# Mutating a minibinder against an M23 family metallopeptidase

The target is an M23 family metallopeptidase, possibly just one domain of it.

Target sequence: MAQKLILPINKTRITAGYKNANYRKEFGYNHYGVDYTDQQKSDKTVWGSGDGVITHVGWSNSCGNVICAVYKNCQLTNGQVKDLTIRYYHLEKIYVKAGDKITKDTRLGLYGNTGASTGDHLHLEIDTDTKYPNYTPQIGKNSGVLKSGTDSTINPTLALYVKATAPDYQSVKNSGYDTVASSDLQFKNY

Starting binder: MPLTIAQVIEIAARVAGVDASELESGQDYSIEFFYKENDPALQVLVEPRDESKKIYYLRLPPAD

This is the structural model for those sequences.
């Protein structure tokens, strides 16, 4: 049975998306993951996303403290099922080691500002290659390219789930800080 | 029935009247996901970096 991987941070916002054009212009290479942070930094815990195994814990000058994990039989938003690698960068603390079995309730570490980073955040990559999971493919100088210049990464937002369902759209219009004060948002006539 | 983050972004983009790619990029808008104490619904906040623009707040029902 396929598993649905969950977002590994309890409170977060997206600050840089997967392969967004502005990141490419600014840095001269693709953003192969999604950057997540919490403005208040109230909980920097990175959790497991499902049933998986830690395959790597390490360091690089660009990525800082790194965790890699492999999760089997992951359902994607398009209905496909794949084994996936998740790479977690810029950690300030690591609670796990290579070989550890993990679940959605396992604390992996705390995101931070290690490596080539300008502030506390999690850089999270998801990759369909599970044989060479430890490196972002096509980072400039072929550092750990999984299929020799082949990009096997996917947009993490297509593989990570939240415990929410679609609303009825009728009640979600907002012209300020408040959409539906009763907090039961529903959509109609979408 | 649980939604992917991509699906949440699509819902939020439609409510805010912007392209999903603008929320996903994080450049001109940020999208935030969180839970409030004693509320099982996912809270979703769409906040433009341009302070003259509207903020959108959605509360998505919990999945089983």
């Amino acid at each position: 049975m396929a598993q649905k991987l969950i977002l590994p941070i309890n409170k977060t916002r997206i600050t840089a998306g997967y392969k967004n054009a502005n990141y490419r212009k600014e840095f001269g290479y693709n953003h192969y993951g999604v950057d997540y942070t919490d403005q208040q930094k109230s909980d920097k815990t990175v959790w497991g996303s499902g049933d998986g195994v830690i395959t790597h814990v390490g360091w690089s000058n660009s990525c800082g403290n790194v965790i890699c994990a492999v999760y089997k039989n992951c359902q994607l938003t398009n209905g496909q099922v794949k084994d996936l690698t998740i790479r977690y960068y810029h950690l300030e603390k690591i609670y796990v080691k290579a070989g550890d079995k993990i679940t959605k309730d396992t604390r992996l570490g705390l995101y931070g500002n290690t490596g080539a980073s300008t502030g506390d955040h999690l850089h999270l990559e998801i990759d369909t290659d599970t044989k060479y999971p430890n490196y972002t493919p096509q980072i400039g100088k072929n550092s750990g390219v999984l299929k020799s210049g082949t990009d096997s990464t996917i947009n993490p937002t297509l593989a990570l789930y939240v415990k929410a369902t679609a609303p009825d759209y009728q009640s979600v219009k907002n012209s300020g800080y408040d959409t539906v004060a009763s907090s039961d948002l529903q959509f109609k006539n979408y | 029935m649980p939604l992917t983050i991509a699906q949440v972004i699509e819902i939020a983009a439609r409510v805010a009247g912007v392209d999903a790619s603008e929320l996903e990029s994080g450049q001109d808008y940020s999208i935030e996901f969180f839970y409030k104490e004693n509320d099982p619904a996912l809270q979703v906040l769409v906040e433009p970096r341009d302070e003259s623009k509207k903020i959108y707040y959605l509360r998505l029902p919990p999945a089983d």

All structures and changes in binding described here were predicted, not measured.

## 1. Arg14Lys

Arg14, in the binder's first helix, had no steady contact with the target. Lysine was predicted to be tolerated, without benefit. It found no partner either, which probably explains the indifference, and the starting sequence remained the working design.

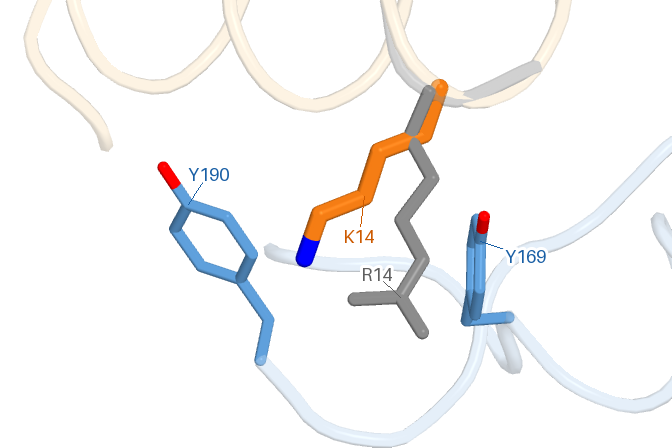
Arg14Lys near target Tyr169 and Tyr190, with the old side chain gray, the new one orange and target residues blue. The close-ups each come from a single predicted structure, whose polar contacts are dashed; only those that persist from model to model count as bonds in the text.

## 2. Pro2Lys and Leu23Glu

Binder Pro2, in the opening loop, grazed target Lys4, Tyr161, Val162 and Ala164, while Leu23, in the second helix, brushed target Ile14. Together the mutations were predicted to destabilize the complex severely and were dropped. Lys2 lay against target Lys4, Ile6, Tyr161 and Lys163, and Glu23 against target Lys19. The binder shifted, and its Glu24 lost hydrogen bonds to target Gly17, Asn155 and Thr157. Either mutation could be responsible.

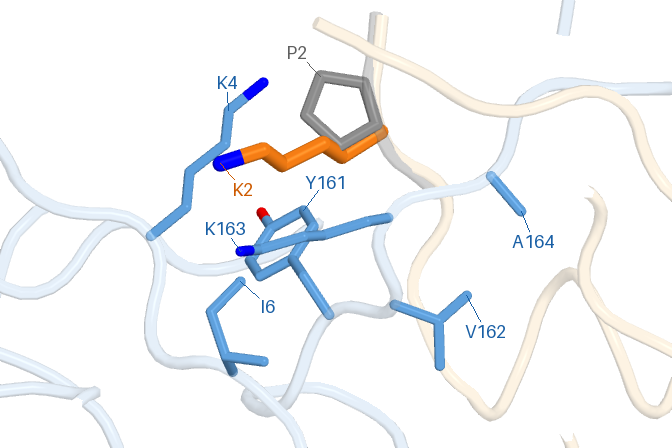
Pro2Lys with target Lys4, Ile6, Tyr161 and Lys163.

## 3. Gln27Glu

The binder's loop residue Gln27 touched and hydrogen-bonded to target Asn22. Predicted binding hardly changed with glutamate, which was not kept. Glu27 bonded to both target Asn20 and Asn22, suggesting that these amides accept a neutral or an acidic partner.

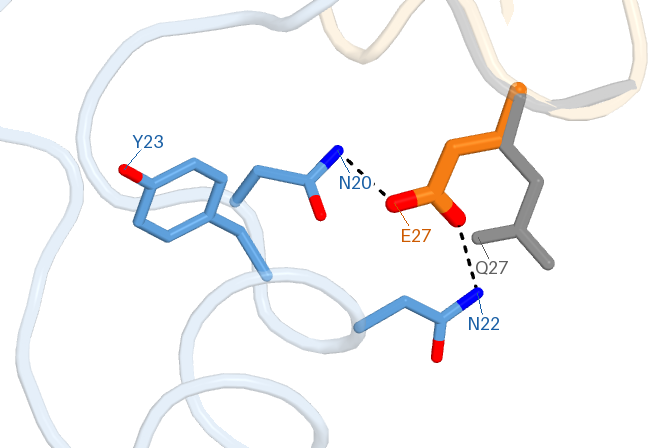
Gln27Glu with target Asn20, Asn22 and Tyr23.

## 4. Ile5Leu

Ile5, in the binder's first helix, nestled against target Leu7, Thr157 and Leu160, sharing a backbone hydrogen bond with Leu160. The modelled interface deteriorated with leucine, so isoleucine stayed. Leu5 reached target Tyr36 instead of packing with Leu160, and neighboring binder Thr4 lost its hydrogen bond to target Thr77. The site may prefer isoleucine's branching close to the backbone.

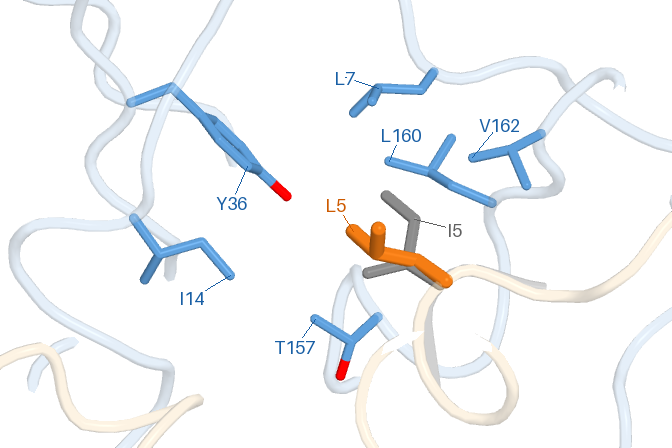
Ile5Leu among target Leu7, Tyr36, Thr157 and Leu160.

## 5. Leu42Tyr

On the binder's second strand, Leu42 rested against target Val162 and Ala164. Tyrosine was predicted to stabilize the complex and entered the working design. It kept both partners, while binder Tyr35 gained a hydrogen bond to the backbone of target Lys163. A broad ring may cover these small nonpolar side chains better.

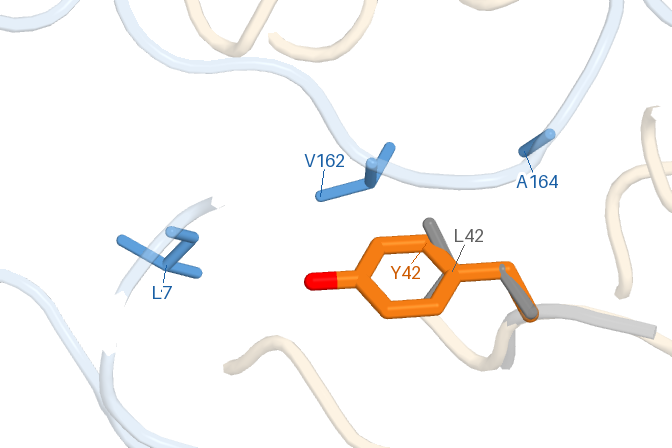
Leu42Tyr with target Leu7, Val162 and Ala164.

## 6. Leu3Trp

Binder Leu3, in the opening loop, made backbone hydrogen bonds with target Val162 and Ala164 and lay along Ala164, Thr165 and Ala166. Tryptophan brought a large predicted loss and was discarded. It added a bond to the target's Ala166 backbone but stopped packing against Ala164. The binder moved, breaking its Thr4 bond to target Thr77, perhaps because the indole was too bulky.

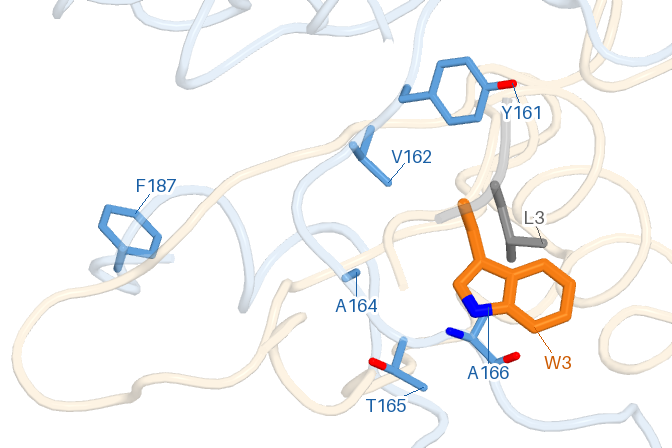
Leu3Trp beside target Val162, Ala164, Thr165 and Ala166.

## 7. Tyr57Gln

Tyr57, on the binder's third strand, lacked a consistent target partner. Glutamine was predicted to be neutral and was not adopted. It touched target Tyr177, but binder Glu24 and Ser25 lost hydrogen bonds to target Thr157 and Gly17, respectively, possibly offsetting that contact.

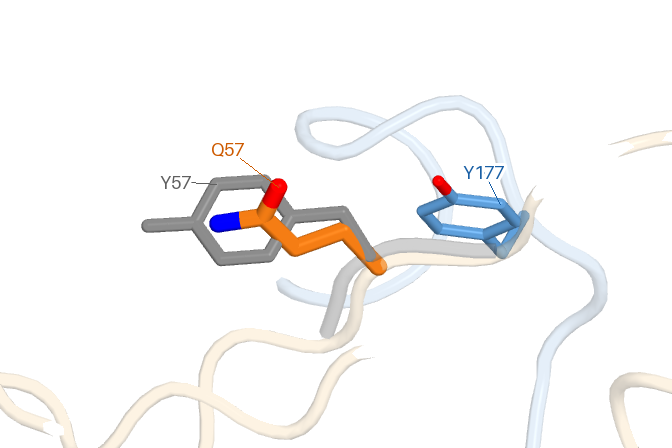
Tyr57Gln near target Tyr177.

## 8. Ile11Glu

From the binder's first helix, Ile11 leaned on target Pro167. Glutamate was predicted to be damaging and was rejected. It still touched Pro167, but the binder settled differently. This largely nonpolar surface probably offers little compensation for stripping water from a carboxylate.

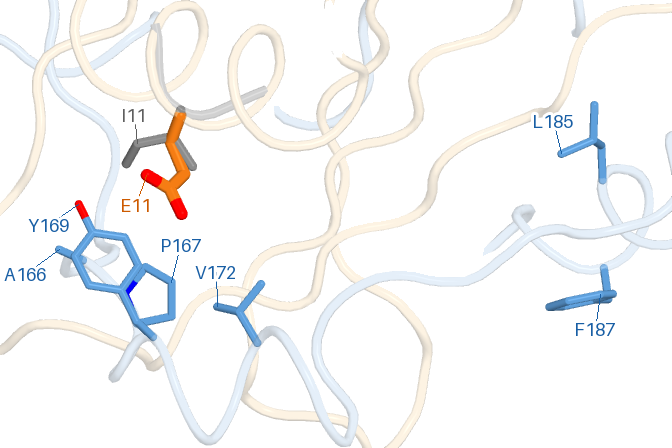
Ile11Glu near target Pro167, Val172, Leu185 and Phe187.

## 9. Phe34Glu

Phe34, on the binder's first strand, lay against target Lys11. Glutamate gave a predicted gain and was carried forward. It kept that contact, and an acid plausibly suits the lysine's positive charge, although Glu34 formed no salt bridge and binder Glu32 lost its bridge to Lys11. Binder Phe33 now reached target Leu7, and binder Tyr35 traded its bond to target Lys163 for a backbone bond with Asn10.

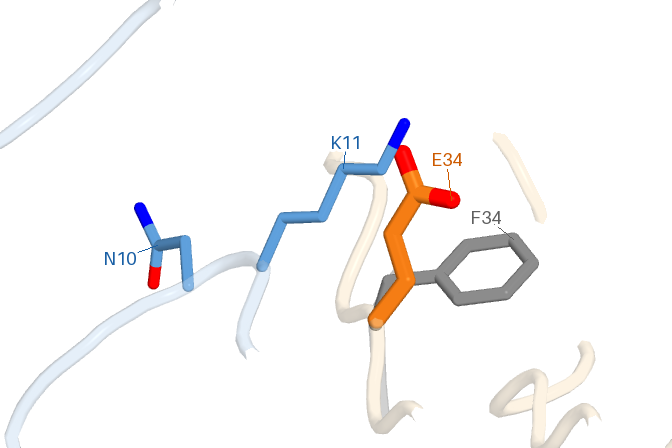
Phe34Glu beside target Asn10 and Lys11.

## 10. Tyr35Glu

Next along that strand, binder Tyr35 bonded to target Asn10 through its backbone and rested on Lys163. The modelled interface was about as good with glutamate, and tyrosine stayed. Glu35 preserved both contacts and formed a salt bridge with Lys163, which may only have compensated for losing the ring.

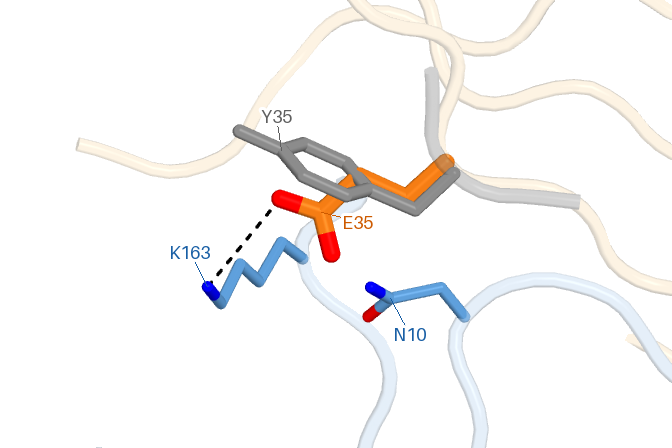
Tyr35Glu with target Asn10 and Lys163.

## 11. Phe33Ile

Phe33, also on the binder's first strand, contacted target Leu7 and Ile14 and shared a backbone hydrogen bond with Thr12. Isoleucine was predicted to destabilize the complex and was dropped. It retained Leu7 and the backbone bond but lost Ile14, suggesting it was too short to span this hydrophobic patch.

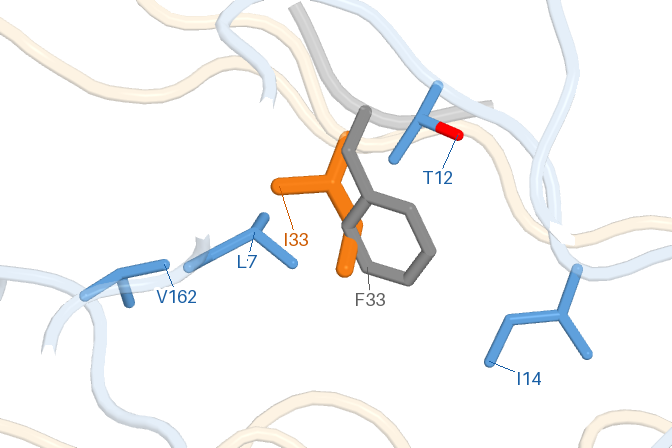
Phe33Ile with target Leu7, Thr12 and Ile14.

## 12. Phe33Tyr

Binder Phe33, still spanning target Leu7 and Ile14, was next replaced by tyrosine. This was predicted to be severely damaging, so phenylalanine remained. The mutant could not be placed reliably on the target, leaving its contacts unknown. One possibility is that the patch cannot accommodate a polar hydroxyl.

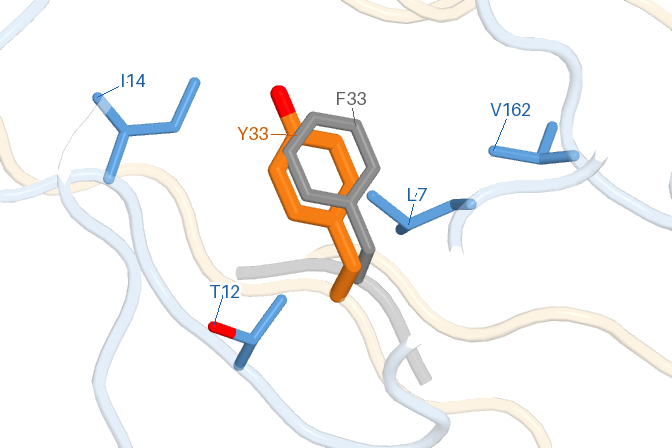
Phe33Tyr with target Leu7, Thr12, Ile14 and Val162.

## 13. Glu34Leu and Lys53Ile

Binder Glu34 sat against target Lys11, whereas the binder's loop residue Lys53 had no lasting contact. The pair produced a predicted loss, and neither was kept. Leu34 still touched Lys11, Ile53 found no partner, and the binder shifted. The result fits a preference for acid beside Lys11, though Lys53Ile may have contributed.

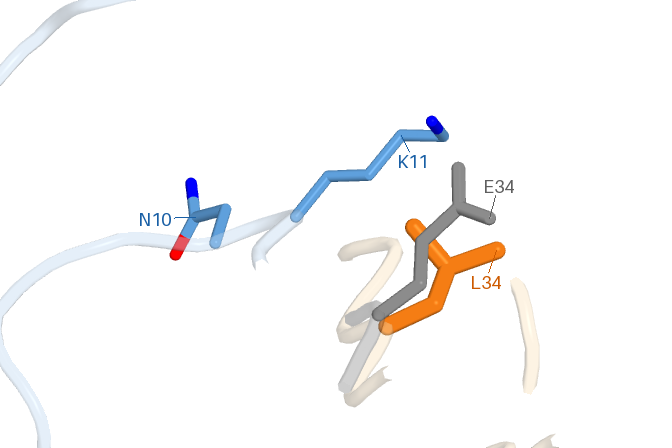
Glu34Leu beside target Asn10 and Lys11.

## 14. Ile5Leu and Leu45Tyr

Binder Ile5 contacted target Leu7, Thr157 and Leu160, and Leu45, on the second strand, skimmed target Arg13. With both mutations the modelled interface deteriorated, and the working design stood. Leu5 kept those partners and added target Val162, while Tyr45 made no steady contact. As in mutant 4, binder Thr4 lost its bond to target Thr77, which casts suspicion on Leu5 without clearing Tyr45.

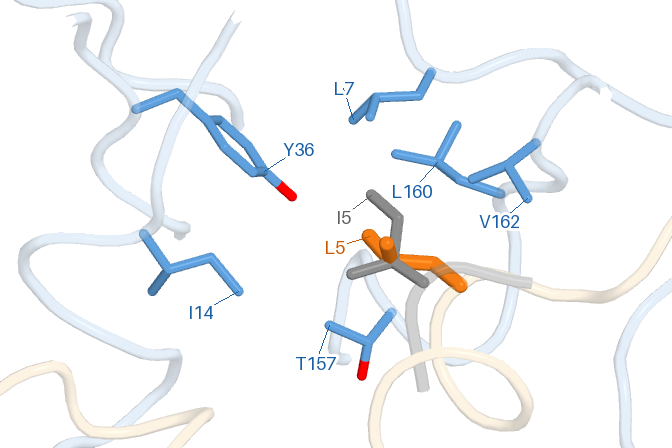
Ile5Leu among target Leu7, Thr157, Leu160 and Val162.

## 15. Pro61Lys

In the binder's closing loop, Pro61 hydrogen-bonded through its backbone to target Thr165 and sat against Ala166 and Pro167. Lysine was predicted to be damaging and was set aside. It lost the Thr165 bonds and only grazed target Pro167 and Tyr190. Proline's rigidity probably held the loop in position.

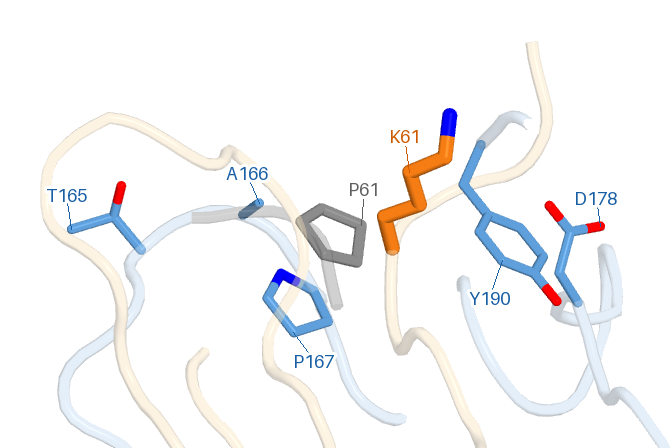
Pro61Lys near target Thr165, Ala166, Pro167 and Tyr190.

## 16. Pro2Met and Ile11Leu

By now, binder Pro2 rested on target Lys4 and Tyr161, and binder Ile11 only brushed target Pro167. The combination was predicted to be advantageous and became the working design. Met2 added target Ile6 to proline's partners, and Leu11 reached target Leu185. Both plausibly improved hydrophobic packing, but their contributions cannot be separated.

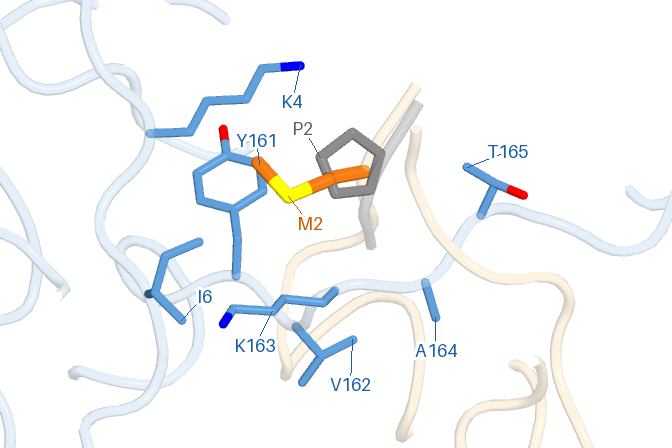
Pro2Met with target Lys4, Ile6 and Tyr161.

## 17. Ala63Val

Near the binder's C-terminus, Ala63 touched target Lys163 and Ala164 and made a backbone hydrogen bond with Lys163. Valine left predicted binding essentially unchanged and was not retained. It kept both neighbors but lost the bond, so its extra bulk apparently brought no net benefit.

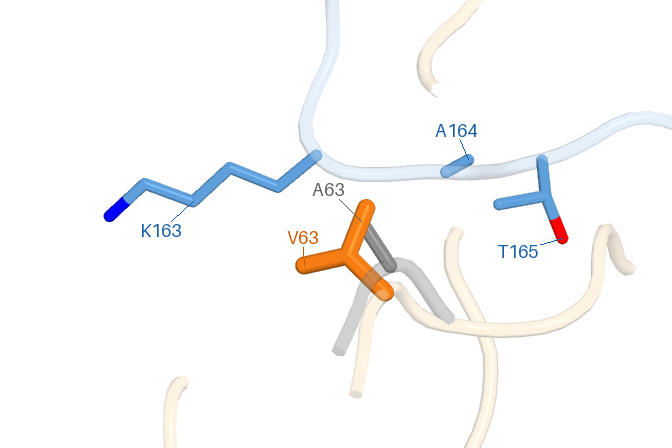
Ala63Val beside target Lys163, Ala164 and Thr165.

## The final design

Mutant 16 was the best overall, carrying Pro2Met, Ile11Leu, Phe34Glu and Leu42Tyr. It was predicted to bind far better than the starting design, with a confidently modelled interface.

Final binder: MMLTIAQVIELAARVAGVDASELESGQDYSIEFEYKENDPAYQVLVEPRDESKKIYYLRLPPAD

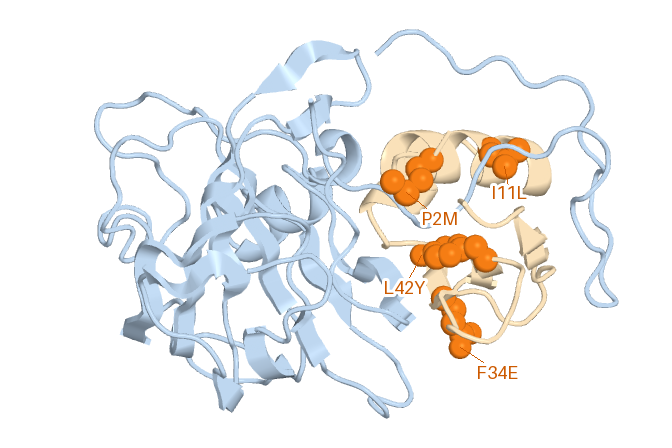
The final complex, with the target pale blue, the binder pale orange and side chains that differ from the start as orange spheres.

## What this target wants

The predictions favor a binder whose first strand pairs with target Asn10 to Ile14 and whose terminal loops hydrogen-bond along target Val162 to Thr165.

Shape matters at the binder's nonpolar positions. The models prefer Phe33 across target Leu7 and Ile14, Ile5 against Leu7 and Leu160, Tyr42 over Val162 and Ala164, a modestly sized Leu3 and a rigid Pro61. Binder Met2 and Leu11 were favored as a pair.

Acids suit the target's basic residues, with binder Glu34 beside Lys11, and binder Glu32 and Glu47 bridging to Arg13. Extra polar contacts at binder positions 27 and 35 earned no predicted gain, but the hydrogen bonds of binder Thr4 and Glu24 look worth preserving, since several poorer mutants lost them.

The predictions argue against tryptophan at binder position 3, leucine at 5, acid at 11, lysine at 61, and either a shorter side chain or an added hydroxyl at 33.